User: A phenylalanine sits beside an aspartate in a loop of my target, restriction endonuclease subunit R from a Crocinitomicaceae bacterium, possibly just one domain of it.

Target: MATETNQAWVQIGEQRLPQLNLPPFAANFRTSDKRNEIKCLSRKKFVALEPEEWVRQHWLHHLSQALNYPLGLISVEHPLNLNGMTRRADIICHDRQGQALLMVECKRHDVPLSKAVLDQILRYHLALKTPTILISNGMQHQAFSAGTNGFEALDFLPLYPKNAEK

Starting minibinder: ETLAQAVVRELRKRGIAIITRGELKDLVREVAREKRLTGVDVDAVAEEAIYILRMFRPNFRLEGSGDDQIIDSPPPPFSKYNQ

Co-folded model of the target and the binder:
């Protein structure tokens, strides 16, 4: 007989956030009189522990720790110049030559990744020419390869290219 | 790409969303043979593929593994987030 799936939760002070469909990581939490905070792996400072930030921190740790993307080549809220307009990428990973390899768009866990939401995000990032785009709400993850004919769905993210020579 | 990633791609290519662990291991062996790989730890590759599938394919089901529980283990203790 089928049984319901149990959703695990993480309690941080009085705040409760779901365990995401991503590996847990060693987090550094802090409670202030206004809010709970989490230390950002990339920005190296405490930021508000919002549901979207919860997703973002999971991806930062997973990219650097499981997929071997060098932390020093990962940027959060990275400014981009697209045809003279400045935009910001949520997470962007570069290679050692400064070329973008992967971009991640994070949403809070309770935002559905409907076709309309995915199409909007992909269209927004079409001009970036980043070879891989990931859209994630922490529970569902949708990766795409950018090609000349638009985007093609992927079943996983590529690893960072390990050794160019060794 | 890893062998596990290649197996995951093959599952999508074949349209497979429900599989037993034994069938998955057979697929690992088949893909390894096509790639002329030897010395493959089939169990380890299968486990890696299952991890990827649960992450990226929410409708994927591994038959016979406690069927009605998507989470077979308790959530990680809070201390794993506080280290």
């Amino acid at each position: 007989m089928a049984t319901e799936t149990n959703q695990a939760w993480v309690q941080i002070g009085e705040q409760r956030l779901p365990q995401l469909n991503l590996p847990p990581f060693a987090a550094n939490f802090r409670t202030s009189d206004k809010r709970n905070e989490i230390k950002c792996l990339s920005r190296k400072k405490f930021v508000a522990l919002e549901p979207e930030e919860w997703v973002r921190q999971h991806w930062l740790h997973h990219l650097s720790q499981a997929l071997n993307y060098p932390l020093g080549l990962i940027s959060v809220e990275h400014p981009l110049n697209l045809n003279g307009m400045t935009r910001r990428a949520d997470i962007i990973c570069h290679d050692r030559q400064g070329q973008a390899l992967l971009m991640v768009e994070c949403k809070r866990h309770d935002v559905p990744l409907s076709k309309a939401v995915l199409d909007q995000i992909l269209r927004y990032h079409l001009a970036l020419k980043t070879p891989t785009i990931l859209i994630s709400n922490g529970m569902q993850h949708q990766a795409f390869s950018a090609g000349t004919n638009g985007f093609e769905a992927l079943d996983f993210l590529p690893l960072y290219p390990k050794n160019a020579e060794k | 790409e890893t062998l596990a990633q290649a197996v995951v791609r093959e599952l999508r290519k074949r349209g497979i969303a429900i599989i037993t662990r034994g069938e998955l291991k057979d697929l690992v062996r088949e893909v390894a043979r096509e790639k002329r790989l030897t010395g493959v730890d089939v169990d380890a590759v299968a486990e890696e593929a299952i991890y990827i599938l649960r992450m990226f394919r929410p409708n994927f089901r591994l038959e016979g593994s406690g069927d009605d529980q998507i989470i077979d283990s308790p959530p990680p203790p809070f201390s794993k987030y506080n280290q």

How do they meet?

Model: All structures and binding changes here are computed predictions, not observations. That pair, the target's Phe156 and Asp155, meets binder Gln5, Val8 and Arg12 from helix 1 and Phe56 from helix 3. Binder Met55 rests against target Leu22, Trp59, His62 and His141, while Phe78 and Tyr81 in the binder's tail reach a patch around target Val10.

User: What happens with binder methionine 55 to glutamate and glutamine 83 to tryptophan?

Model: The variant scores below its parent, the best design so far, and cannot be placed reliably. A charge probably suits Met55's largely hydrophobic surroundings poorly, though enlarging Gln83, which only grazes the target, may also matter.

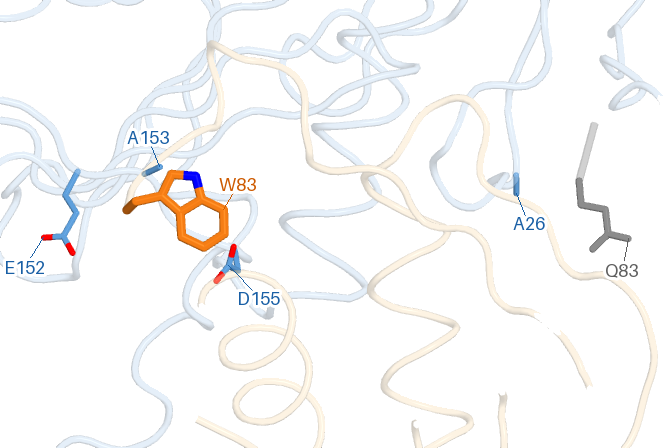
Glutamine 83 to tryptophan, overlaid on the parent's pose near target Ala26, with the old side chain gray, the new orange and target residues blue. Here and below, any dashes link polar atoms that lie close in one sampled model; only those that persist from model to model count as bonds in the text.

User: Glutamine 5 to phenylalanine, with methionine 55 to tyrosine?

Model: This scores below the parent, with an uncertain pose. Phenylalanine cannot make Gln5's hydrogen bond to the target's Leu157 backbone, and tyrosine may fit less easily than flexible methionine. Either could be responsible.

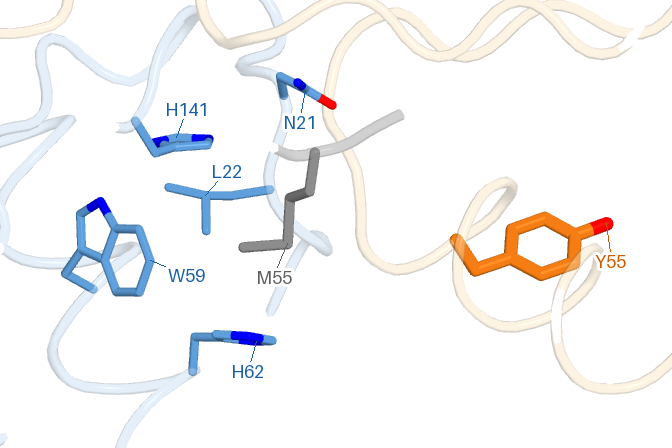
Methionine 55 to tyrosine, overlaid on the parent's pose near target Trp59 and His62.

User: Glutamate 1 to serine and phenylalanine 56 to histidine?

Model: The pair scores below the parent and has no dependable placement. Glu1 is peripheral, whereas Phe56 lies against target His141, Asp155 and Phe156, so the more polar ring is the likelier cause.

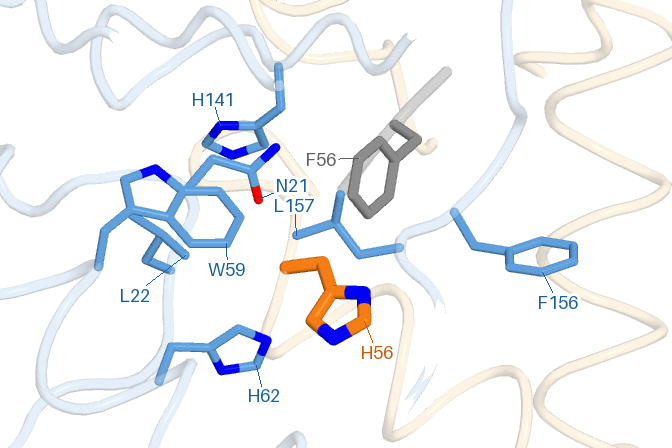
Phenylalanine 56 to histidine, overlaid on the parent's pose near target His141 and Phe156.

User: Glutamine 5 to leucine alone?

Model: It scores below the parent, leaving the pose unclear. Like phenylalanine, leucine cannot hydrogen-bond to target Leu157, which suggests the glutamine's amide matters.

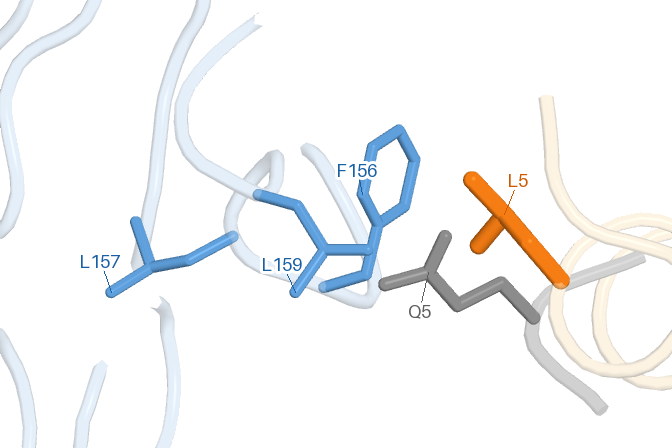
Glutamine 5 to leucine, beside target Phe156 and Leu157.

User: Methionine 55 to histidine with phenylalanine 56 to methionine?

Model: That scores far below the parent, and no trustworthy pose emerges. Changing both neighbours plausibly disrupts their packing around target His141.

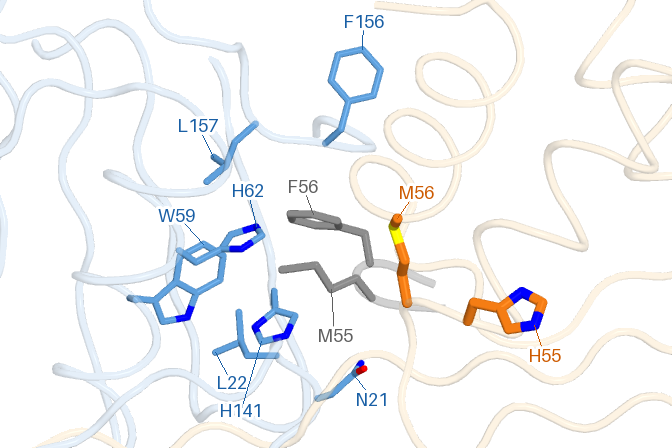
Histidine 55 and methionine 56, overlaid on the parent's pose near target Trp59 and His141.

User: Alanine 49 to valine?

Model: This variant scores far above the parent and replaces it. Neither side chain, in helix 3, steadily touches the target, so the effect is presumably indirect. The pose shifts: binder Val8 gains target Phe156, Arg57 forms a salt bridge with target Asp155, and Tyr81 reaches target Asp119. Meanwhile Met55 loses target His62, and Phe78 leaves target Val10 and Ile12.

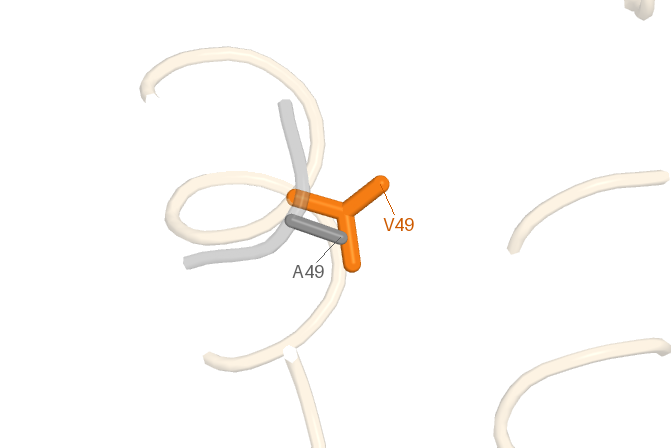
Alanine 49 to valine, with no target residue close enough to draw.

User: Arginine 54 to lysine?

Model: Lysine scores above the parent and is kept. This helix 3 residue retains its packing and backbone hydrogen bond with target Asn21, and adds a side-chain hydrogen bond that may explain the gain.

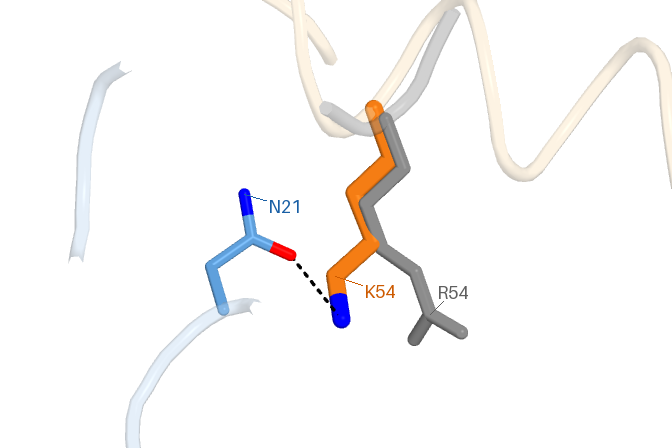
Arginine 54 to lysine, beside target Asn21.

User: Valine 8 to glutamate?

Model: It scores far below the parent, without a reliable pose. Valine sits against target Asp155 and Phe156, where glutamate would probably repel the acid and pack poorly on the ring.

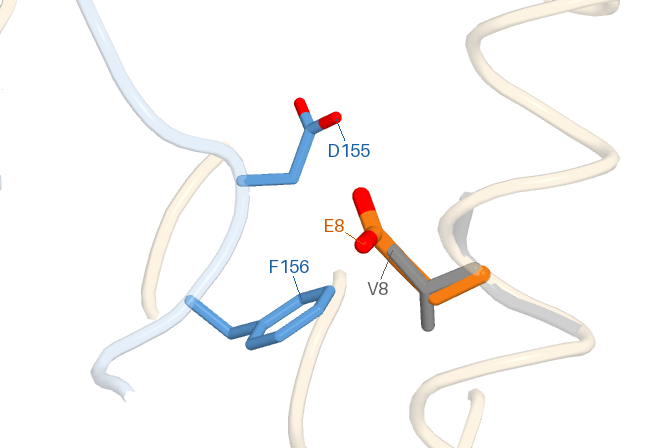
Valine 8 to glutamate, overlaid on the parent's pose near target Asp155 and Phe156.

User: Arginine 9 to glutamine, plus tyrosine 81 to glutamate?

Model: Together they score below the parent. Gln9 settles against target Phe156, but position 81 gives up target Lys115, Leu118, Leu122 and Phe144, plus a backbone hydrogen bond with Phe151. Losing the ring on that largely hydrophobic patch likely dominates.

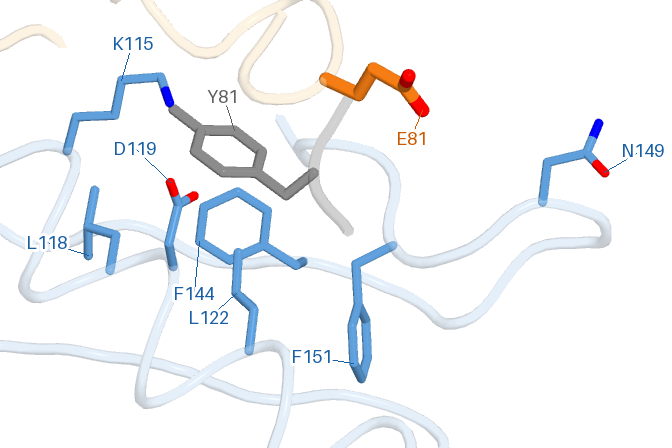
Tyrosine 81 to glutamate, near target Leu118, Leu122 and Phe144.

User: Tyrosine 51 to glutamate and proline 76 to glycine?

Model: This scores above the parent, so both carry forward. Position 51 loses target Pro23, and neither new residue makes lasting contact. The tail rearranges, trading backbone bonds with target Phe151 and Ala153 for Phe78 packing against target Ser114 and Leu118 and a Tyr81 hydrogen bond to target Asp119. Glycine's flexibility might allow this, but neither edit is tested alone.

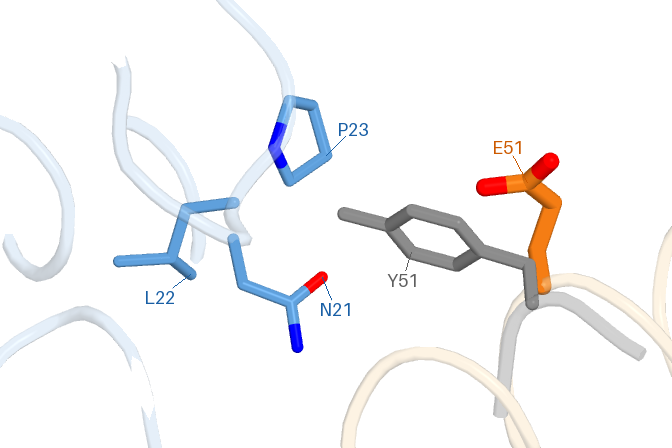
Tyrosine 51 to glutamate, near target Pro23.

User: Glutamine 83 to arginine?

Model: It scores about level with the parent, which stays. Glutamine lies against target Gly150 and Phe151, while arginine only skims that area, suggesting this packing contributes little.

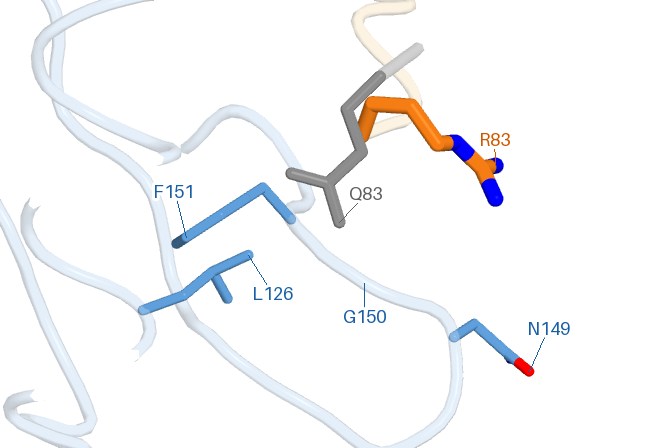
Glutamine 83 to arginine, near target Gly150 and Phe151.

User: Phenylalanine 56 to tyrosine?

Model: The two score about the same, and phenylalanine stays. Tyrosine preserves the ring's contacts and adds a hydrogen bond to the target's Leu157 backbone, perhaps only repaying the cost of taking its hydroxyl out of water.

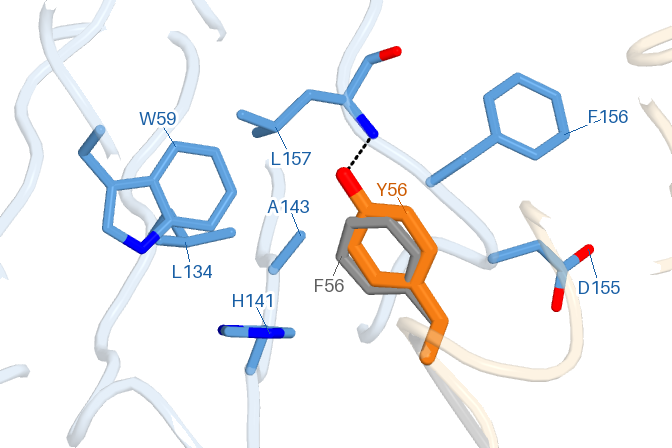
Phenylalanine 56 to tyrosine, among target His141, Phe156 and Leu157.

User: Lysine 54 to arginine, with proline 77 to leucine?

Model: The variant scores below the parent. Position 54 keeps its backbone bond to target Asn21, and neither residue at 77 holds the target, yet the tail loses contacts with target Ser114 and Asp119. The result fits the earlier preference for lysine, though removing proline may contribute.

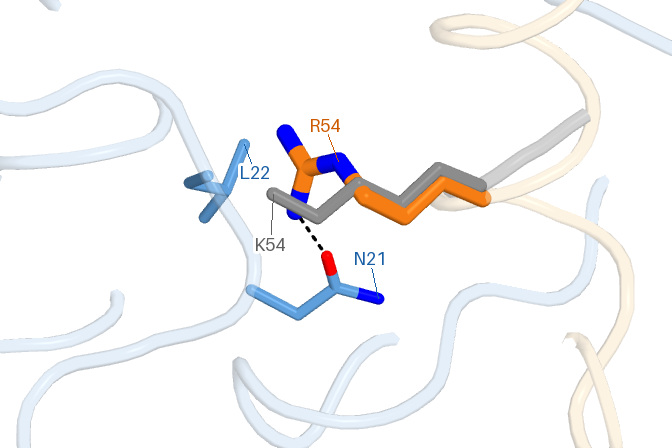
Lysine 54 to arginine, beside target Asn21 and Leu22.

User: Glutamate 1 to leucine and tyrosine 81 to histidine?

Model: These score below the parent. Leu1 gains packing against target Phe156, but His81 loses tyrosine's hold on target Asp119, Leu122 and Phe144, probably the greater change.

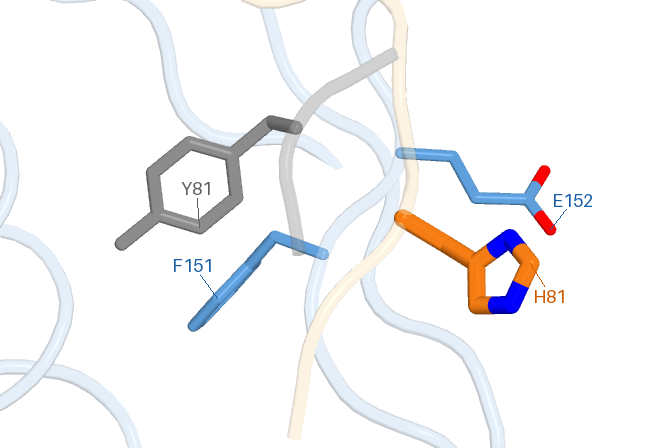
Tyrosine 81 to histidine near target Phe151 and Glu152, with the parent overlaid on the new pose.

User: Arginine 57 to lysine and glutamine 83 to leucine?

Model: This pair scores above the parent and is adopted. Lys57 preserves the salt bridge to target Asp155, although Val8 loses contact there. Position 83 moves to the target helix bearing Asp119, Arg123 and Leu126. Leucine's nonpolar packing is a plausible explanation, but the credit cannot be separated.

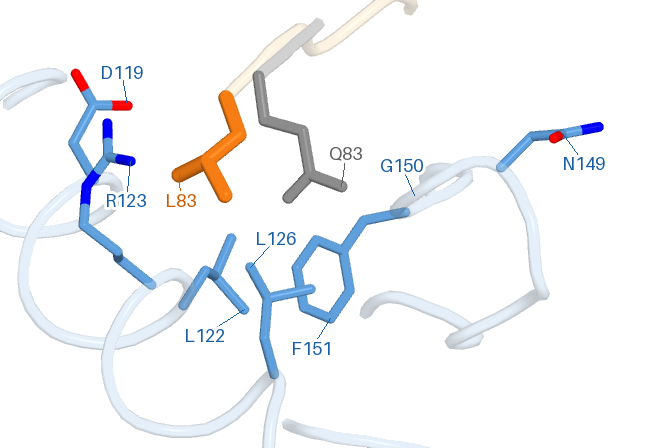
Glutamine 83 to leucine, near target Asp119, Arg123 and Leu126.

User: Glutamate 1 to tryptophan?

Model: Tryptophan scores far below the parent, and its placement is uncertain. Glu1 merely brushes target Phe156 and Leu159, so its contacts don't explain such a drop.

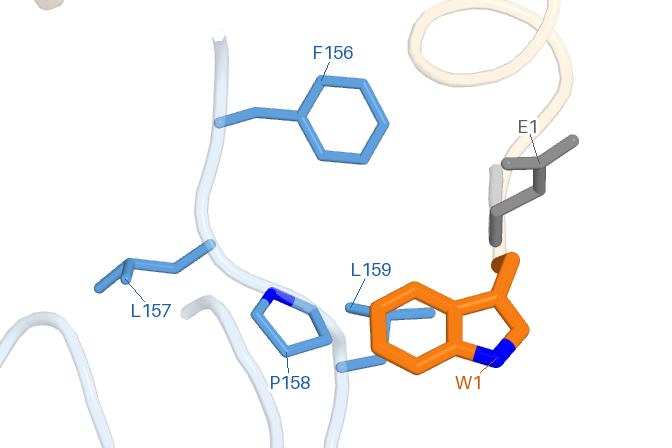
Glutamate 1 to tryptophan, overlaid on the parent's pose near target Phe156 and Leu159.

User: Phenylalanine 78 to valine?

Model: It scores below the parent. The ring spans target Ser114, Lys115, Leu118 and Gln142, whereas valine only grazes target Ala153. Binder Tyr81 and Leu83 also lose contacts, suggesting Phe78 anchors the tail.

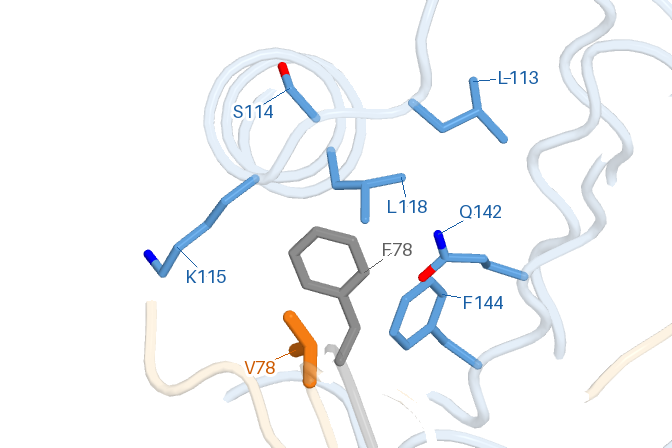
Phenylalanine 78 to valine, near target Lys115, Leu118 and Gln142.

User: Arginine 12 to threonine, with leucine 83 to glutamine?

Model: The combination scores below the parent. Thr12 hydrogen-bonds to target Asp155 but lacks arginine's salt bridge and its bond to the target's Ala153 backbone. Gln83 surrenders leucine's packing on the target helix. Both losses could matter.

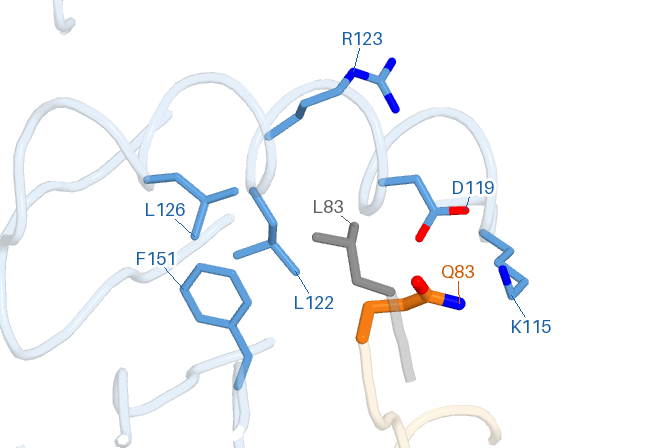
Leucine 83 to glutamine, near target Asp119, Arg123 and Leu126.

User: Which design comes out best?

Model: The one carrying Val49, Glu51, Lys54, Lys57, Gly76 and Leu83. It scores far above the start, with a confidently predicted interface.

Its sequence: ETLAQAVVRELRKRGIAIITRGELKDLVREVAREKRLTGVDVDAVAEEVIEILKMFKPNFRLEGSGDDQIIDSPPGPFSKYNL

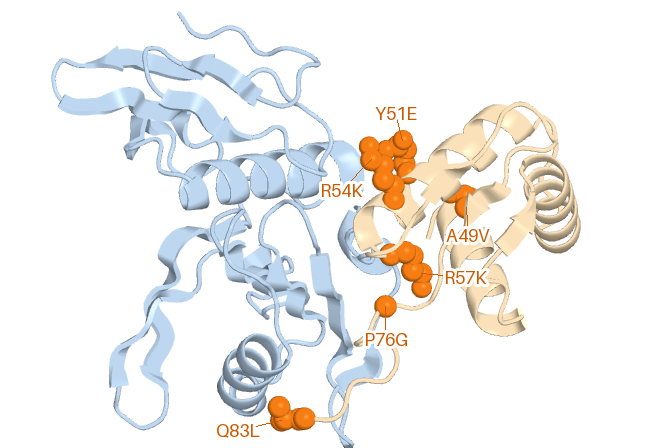
The final complex, with the target pale blue, the binder pale orange and side chains that differ from the start as orange spheres.

User: What does this target want from a binder?

Model: The predictions favor surrounding target Phe156 and Asp155 with an amide at binder position 5, a small hydrophobic residue at 8, positive charges at 12 and 57, and phenylalanine or tyrosine at 56. Nearby, they prefer Met55 against target Trp59, Lys54 beside target Asn21, and Val49, which appears to act indirectly.

In the binder's tail, they favor aromatic Phe78 and Tyr81 and nonpolar Leu83 along the target helix from Lys115 to Leu126. They disfavor an acid at 8, tryptophan at 1, a hydrophobic residue at 5 and shrinking 78 to valine. Replacing Met55 or Tyr81 also looks risky, although that evidence comes only from paired edits.